Researcher: The target is a PIN domain-containing protein from Euryarchaeota: METDRLRSNRIAVIFDTNFILSCLKFGISFEDLDLVIEKRFEIFIPSNVIYELKNLDLNNEDSILRNIALKLIDKYKILRLKGNVDTSILSFAEKKRCIVCTNDKKLRHALRKKSIPVIFIRNRKYLELDGIIL

The starting binder is a nanobody, numbered sequentially rather than by an antibody scheme: QVQLQESGGGLVQAGGSLRLSCAASGTISSFAPMGWYRQAPGKEREFVATILRDGRTIYADSVKGRFTISRDNAKNTVYLQMNSLKPEDTAVYYCAVYDSLYDQRFYWGQGTQVTVSS

The predicted pose of the binder on its target:
Amino acid sequence: METDRLRSNRIAVIFDTNFILSCLKFGISFEDLDLVIEKRFEIFIPSNVIYELKNLDLNNEDSILRNIALKLIDKYKILRLKGNVDTSILSFAEKKRCIVCTNDKKLRHALRKKSIPVIFIRNRKYLELDGIIL
Amino acid sequence: QVQLQESGGGLVQAGGSLRLSCAASGTISSFAPMGWYRQAPGKEREFVATILRDGRTIYADSVKGRFTISRDNAKNTVYLQMNSLKPEDTAVYYCAVYDSLYDQRFYWGQGTQVTVSS
Repeated sequence: METDRLRSNRIAVIFDTNFILSCLKFGISFEDLDLVIEKRFEIFIPSNVIYELKNLDLNNEDSILRNIALKLIDKYKILRLKGNVDTSILSFAEKKRCIVCTNDKKLRHALRKKSIPVIFIRNRKYLELDGIIL
Repeated sequence: QVQLQESGGGLVQAGGSLRLSCAASGTISSFAPMGWYRQAPGKEREFVATILRDGRTIYADSVKGRFTISRDNAKNTVYLQMNSLKPEDTAVYYCAVYDSLYDQRFYWGQGTQVTVSS
């Protein structure tokens, strides 16, 4: 048994821009991931997601939520991804074991076609896992 | 409809403490975030602290370590314990809650004055 294999058993969890805002908007804690992920995991925020979040053209109410969200994610590790958010997440997830958190149905469909597990918000209330964590 | 009532403001010497309370009308356990903002004369309203439904807290850098936000779900009340107060903390403090179920908007209290003298 190798020490690196024990550490590498932590699954990377990758957040999409809209997932971050929607969790805050609906009062869903990122700690709720513990309810749907039975394995050890670590949250990563793609750098291009942070850029997109900072630059979204939002109304006054959502801009307040955006500022809280930026403070909330400050404590998580950054995953350096470039270019289009959806494309970069999909490309990364094809090469690395991870779970993607997104409410974007198009991205969810693309990820699931490649057997990548997806977590999304159901009924504005709770997180739901689509797929199997291997 | 949500109504918020702040209390606990007042005049205090620098280094002192105050505890703000904000009572929300009705039984609204779905509110997130709940928090405090402040506005000094001639300045824009700024974020102070927020508490999420699960109890996780977020603070502005200027108050971290000095202020503590908490909530009592049974009383629909959020609190702000303010310690080691500085003249720079002088402002009107506003309670705010976000109604995630119905209106998807912030509701604001009327504000309570906090004045910290040197």

Where does it sit?

Modeller: On a largely helical surface, where the target's hydrophobic F26, I64, L65 and L72 lie among charged residues such as K25, E31, E61 and K71. The nanobody's CDR3 covers K25, F26, E61, I64 and L65, while CDR2 reaches S29, E31, K71 and L72. Structures and outcomes alike are computed rather than measured, with each effect inferred by comparing predicted interfaces. Each step is judged against the template, the best design so far.

Researcher: Does Q104L disrupt the binder's association with the target?

Modeller: No, association is predicted to improve. In CDR3, Q104 only grazes the target's K25 and R124, whereas leucine rests against its F26. The binder's S100 also gains a hydrogen bond to the K25 backbone, while its R56 stops packing against the target's E31. Pairing a nonpolar side chain with an aromatic ring probably accounts for the gain. Q104L enters the template.

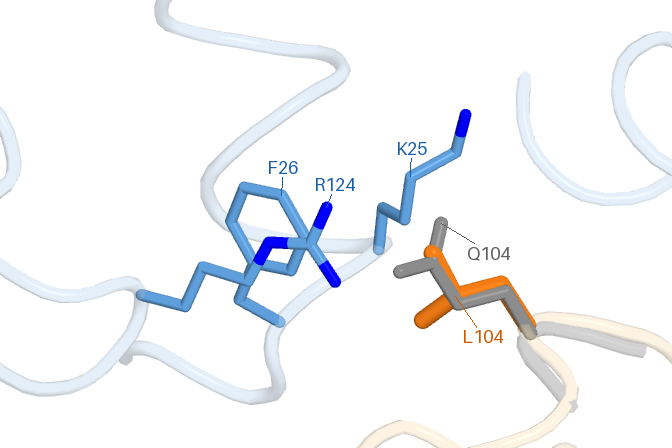
Q104L is shown with the old side chain in gray, the new one in orange, and target residues K25, F26 and R124 in blue. In every panel, a dashed line is a polar contact in that particular model; a bond that most other predictions lack is treated as absent in the text.

Researcher: If I58L and Y102T were made together, would binding suffer?

Modeller: No, it is expected to hold steady. In CDR2, I58 lies against the target's K71 and L72, and leucine keeps only the L72 contact. Position 102 in CDR3 has no lasting target contact as either tyrosine or threonine. The pair seems tolerated, though the separate effects are unknown, and neither swap is kept.

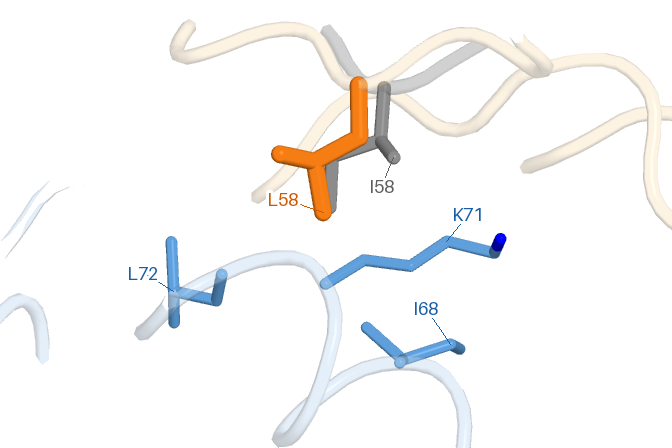
I58L is shown with target residues I68, K71 and L72.

Researcher: Is the S100F variant worth pursuing for binding?

Modeller: No, it is predicted to bind far worse. The small S100 in CDR3 hydrogen-bonds to the backbone of the target's K25 and tucks against F26. The variant has no reliable docking arrangement, so its contacts are unknown. Phenylalanine lacks the hydroxyl and is probably too bulky this close to the target backbone. Serine stays.

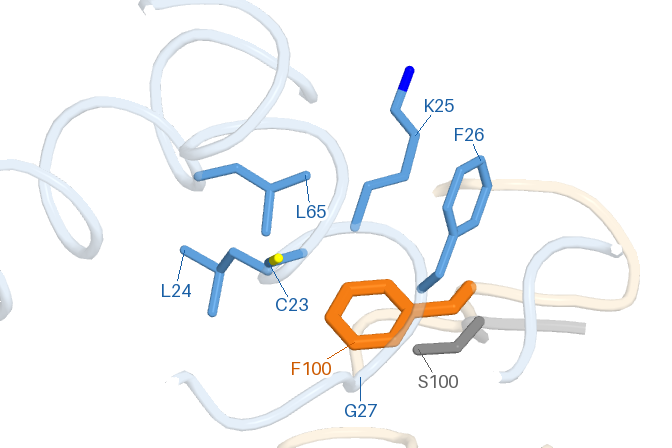
S100F is overlaid on the template's pose, near target residues L24, K25, F26 and G27.

Researcher: Does L52H strengthen binding to the target?

Modeller: No, modelled binding gets much weaker. L52 in CDR2 meets the target's L72, leucine against leucine, and with histidine the binder cannot be placed with confidence. A polar ring plausibly suits this hydrophobic spot poorly, so the template keeps L52.

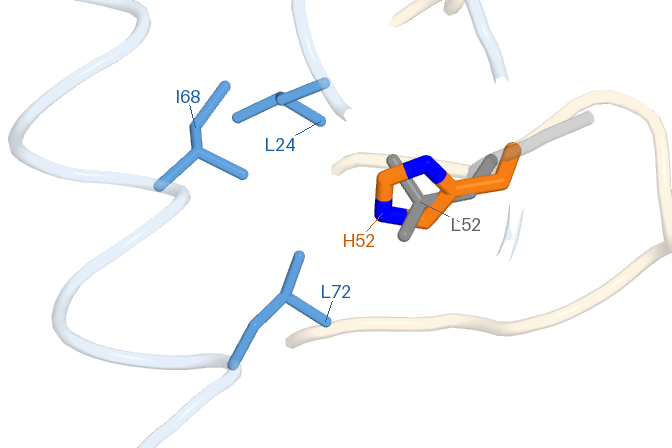
L52H is overlaid on the template's pose, with target residues L24, I68 and L72.

Researcher: Does F106V disrupt association?

Modeller: Yes, predicted association is severely disrupted. F106 in CDR3 spreads across the target's E61, I64 and L65, and its backbone hydrogen-bonds to E61. The valine variant settles into no dependable pose. Valine could in principle make the same backbone bond, so the likelier cause is the loss of the broad ring against the helix. The swap is dropped.

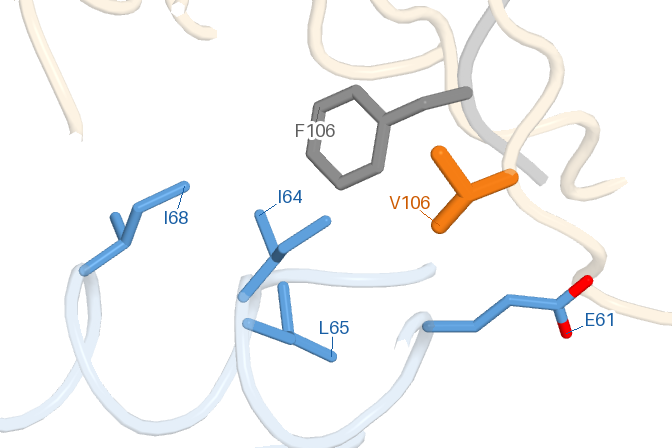
F106V is shown with target residues E61, I64, L65 and I68.

Researcher: If F106L were made instead, would binding suffer?

Modeller: Yes, it is expected to suffer badly. Leucine is larger than valine and still hydrophobic, yet the template's contacts with the target's E61, I64 and L65 again give way to an uncertain placement. This suggests that the size and flat shape of phenylalanine matter as well as its hydrophobicity. F106 remains.

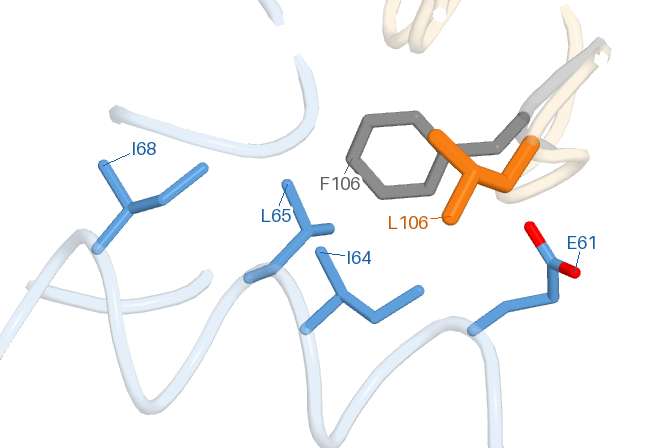
F106L is overlaid on the template's pose, with target residues E61, I64, L65 and I68.

Researcher: Is Y98A worth pursuing for binding?

Modeller: No, its computed binding is far worse. Y98 in CDR3 leans on the target's K25 and L65, and the alanine variant yields no trustworthy complex. A methyl group presumably cannot fill the space that the ring occupies between those residues. The template is unchanged.

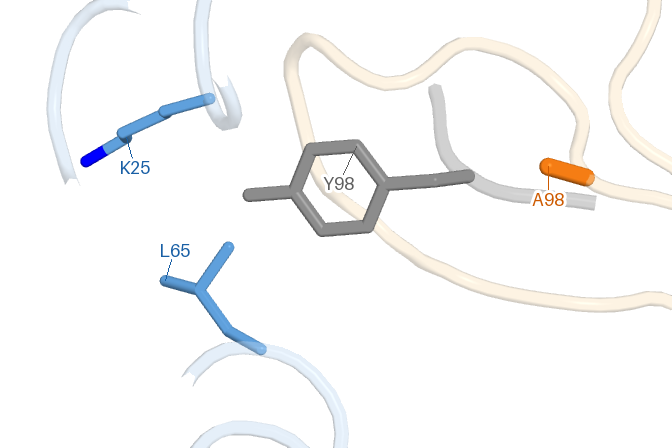
Y98A is shown with target residues K25 and L65.

Researcher: Does Y98V strengthen binding?

Modeller: No, binding is again predicted to be much weaker. Valine offers more nonpolar surface than alanine, but the binder's position is still unresolved. A short, branched side chain probably cannot span the target's K25 and L65 as the ring does, and Y98 is retained.

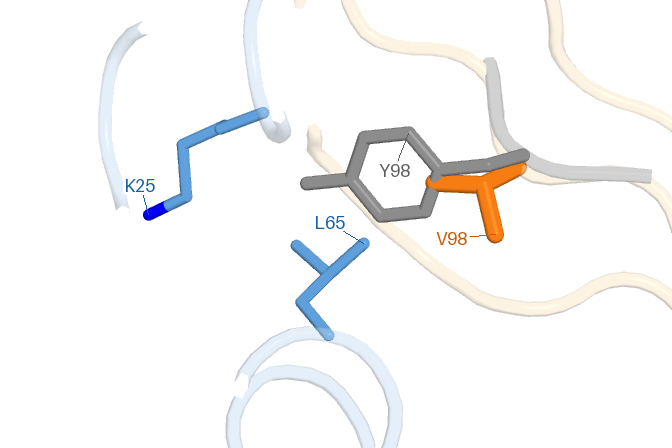
Y98V is overlaid on the template's pose, with target residues K25 and L65.

Researcher: Does Y102R disrupt association with the target?

Modeller: No, modelled association is promoted. Neither tyrosine nor arginine makes a steady target contact from this CDR3 position. Elsewhere, the binder's P33 gains packing against the target's L65 and I68, while framework residue W108 loses its contact with the target's I64. The binder may sit a little differently, but no direct contact explains the gain. Y102R is carried forward.

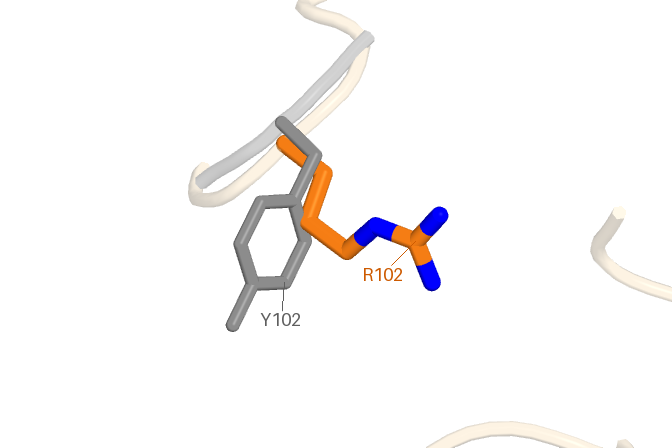
Y102R is shown, with no target residue near enough to draw.

Researcher: If R56Y were made, would binding suffer?

Modeller: No, it is actually predicted to improve. In the template, R56 of CDR2 lies against the target's E31, forms a salt bridge with it and hydrogen-bonds to Y76, but it also sits near the positive K75. Tyrosine trades these for packing against L72 and K75. Relief of charge repulsion and new ring contacts may together outweigh the lost polar bonds. R56Y joins the template.

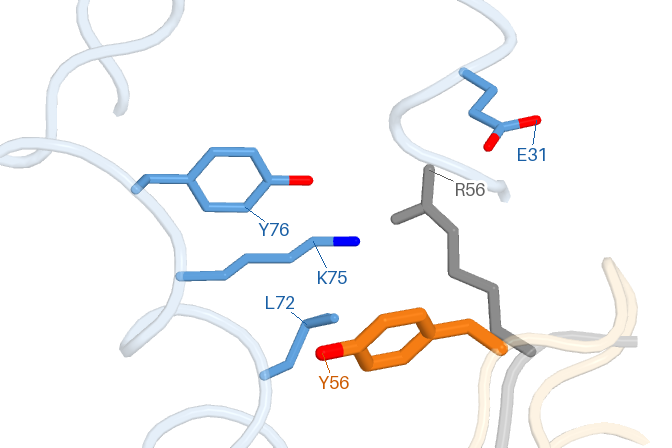
R56Y is shown with target residues E31, L72, K75 and Y76.

Researcher: Is the D54Y variant worth pursuing?

Modeller: No, it is expected to bind far worse. D54 in CDR2 nestles against the target's S29 and hydrogen-bonds to it, despite the nearby negative E31. Tyrosine loses S29 and merely brushes the target's D32, and the binder's P33 loses contact with the target's I68. The short side chain's fit at S29 seems to be worth more than removing a like-charge pairing. D54 stays.

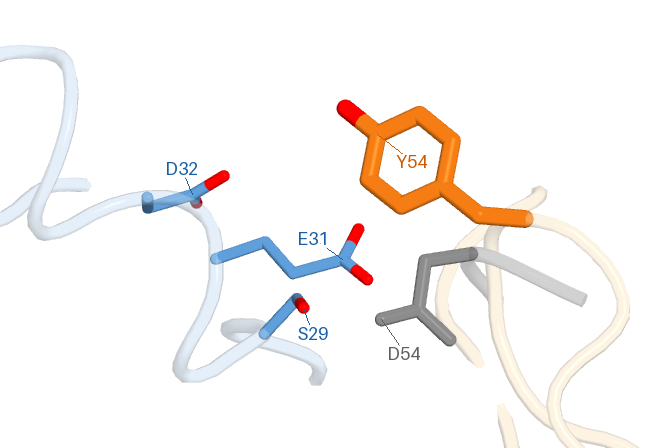
D54Y is shown with target residues S29, E31 and D32.

Researcher: Do P33L and L101E together strengthen binding?

Modeller: Yes, predicted binding is stronger. In CDR1, P33 touches the target's I68, while leucine reaches its L24 instead. Position 101 in CDR3 has no persistent target contact before or after. The new hydrophobic contact is a plausible contributor, but this step cannot divide the credit between the swaps. Both go into the template.

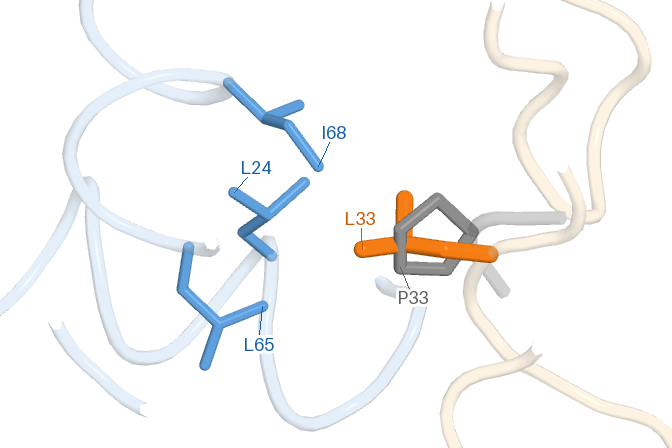
P33L is shown with target residues L24, L65 and I68.

Researcher: Does T57E disrupt association?

Modeller: No, computed association is essentially unaffected. Although its CDR2 neighbours touch the target, position 57 makes no steady contact as threonine or glutamate, which may be why the added charge matters little. The swap is not adopted.

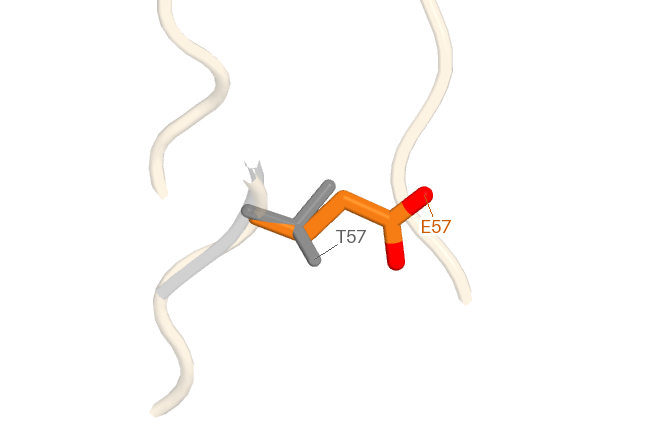
T57E is shown, with no target residue near enough to draw.

Researcher: If F106S were made, would binding suffer?

Modeller: Yes, a large loss is predicted. Small, polar serine has little to replace the ring's packing against the target's E61, I64 and L65, and no convincing bound arrangement emerges. Together with valine and leucine, this points to the ring as an anchor. The template keeps it.

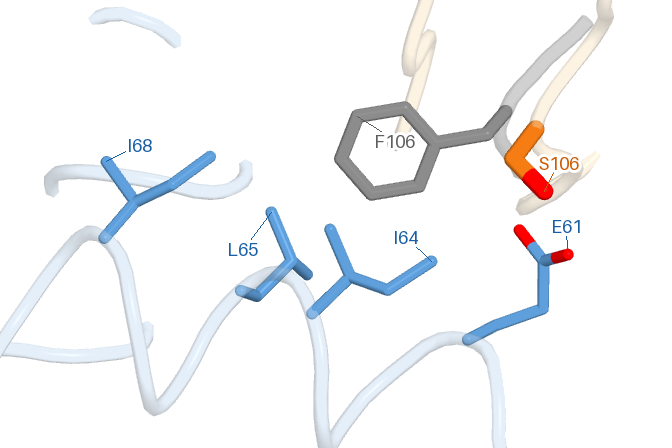
F106S is overlaid on the template's pose, with target residues E61, I64, L65 and I68.

Researcher: Is I58E worth pursuing for binding?

Modeller: No, its modelled binding is far worse. Isoleucine contacts the target's K71 and L72, while glutamate keeps only K71, without forming a salt bridge. The binder's Y56 also loses the target's K75, although L33 gains contact with the target's I68. Since leucine was tolerated at 58 alongside Y102T and still reached L72, nonpolar cover for L72 looks important. I58 is retained.

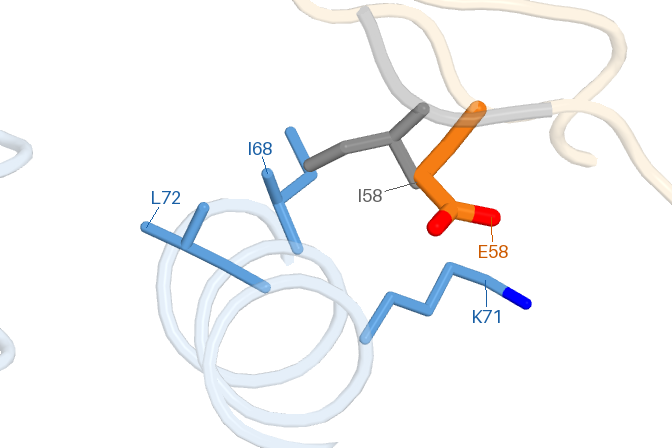
I58E is shown with target residues I68, K71 and L72.

Researcher: Does Y98F strengthen binding?

Modeller: No, predicted binding stays about the same. Phenylalanine rests on the target's K25 and L65 just as tyrosine does. Elsewhere, the binder's D54 is no longer close to the target's E31, with no evident benefit. Set against alanine and valine, this suggests that position 98 needs the ring and can spare the hydroxyl. The template keeps Y98.

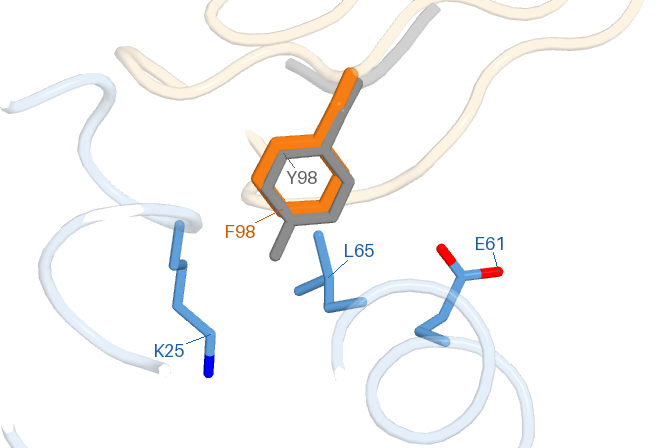
Y98F is shown with target residues K25, E61 and L65.

Researcher: Which design comes out best overall?

Modeller: The one carrying P33L, R56Y, L101E, Y102R and Q104L. It is predicted to bind far better than the start, with a confidently modelled interface. Its sequence is: QVQLQESGGGLVQAGGSLRLSCAASGTISSFALMGWYRQAPGKEREFVATILRDGYTIYADSVKGRFTISRDNAKNTVYLQMNSLKPEDTAVYYCAVYDSERDLRFYWGQGTQVTVSS

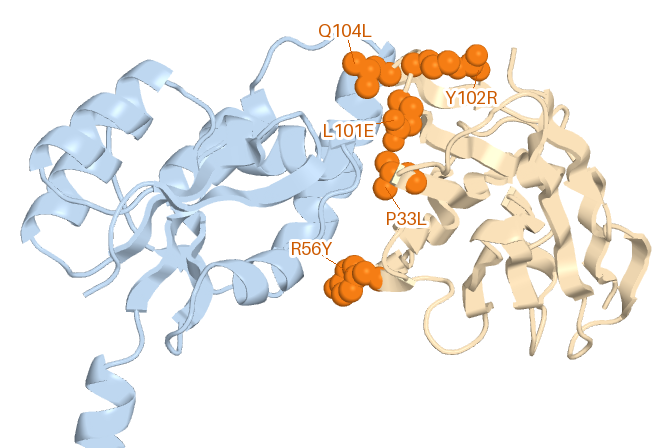
The whole final complex is shown with the target in pale blue, the binder in pale orange, and side chains that differ from the start as orange spheres.

Researcher: What does this target want from a binder?

Modeller: In CDR3, the predictions favor phenylalanine at 106 over the target's E61, I64 and L65, and an aromatic ring at 98 against K25 and L65. They also favor a small serine at 100 and a leucine at 104, both meeting the target's F26.

In CDR2, they favor nonpolar side chains at 52 and 58 and tyrosine at 56, all gathered around the target's L72. At the polar edge, the binder's D54 hydrogen-bonds to the target's S29, and R53, which was never varied, to the backbone of F26 and G27. In CDR1, L33 against the target's L24 is favored as a pair with the binder's E101, while R102 helps without any steady contact.

The predictions argue against replacing the rings at 98 or 106 with smaller, nonaromatic side chains, putting bulky rings at 54 or 100, and bringing polar or charged groups to 52 or 58.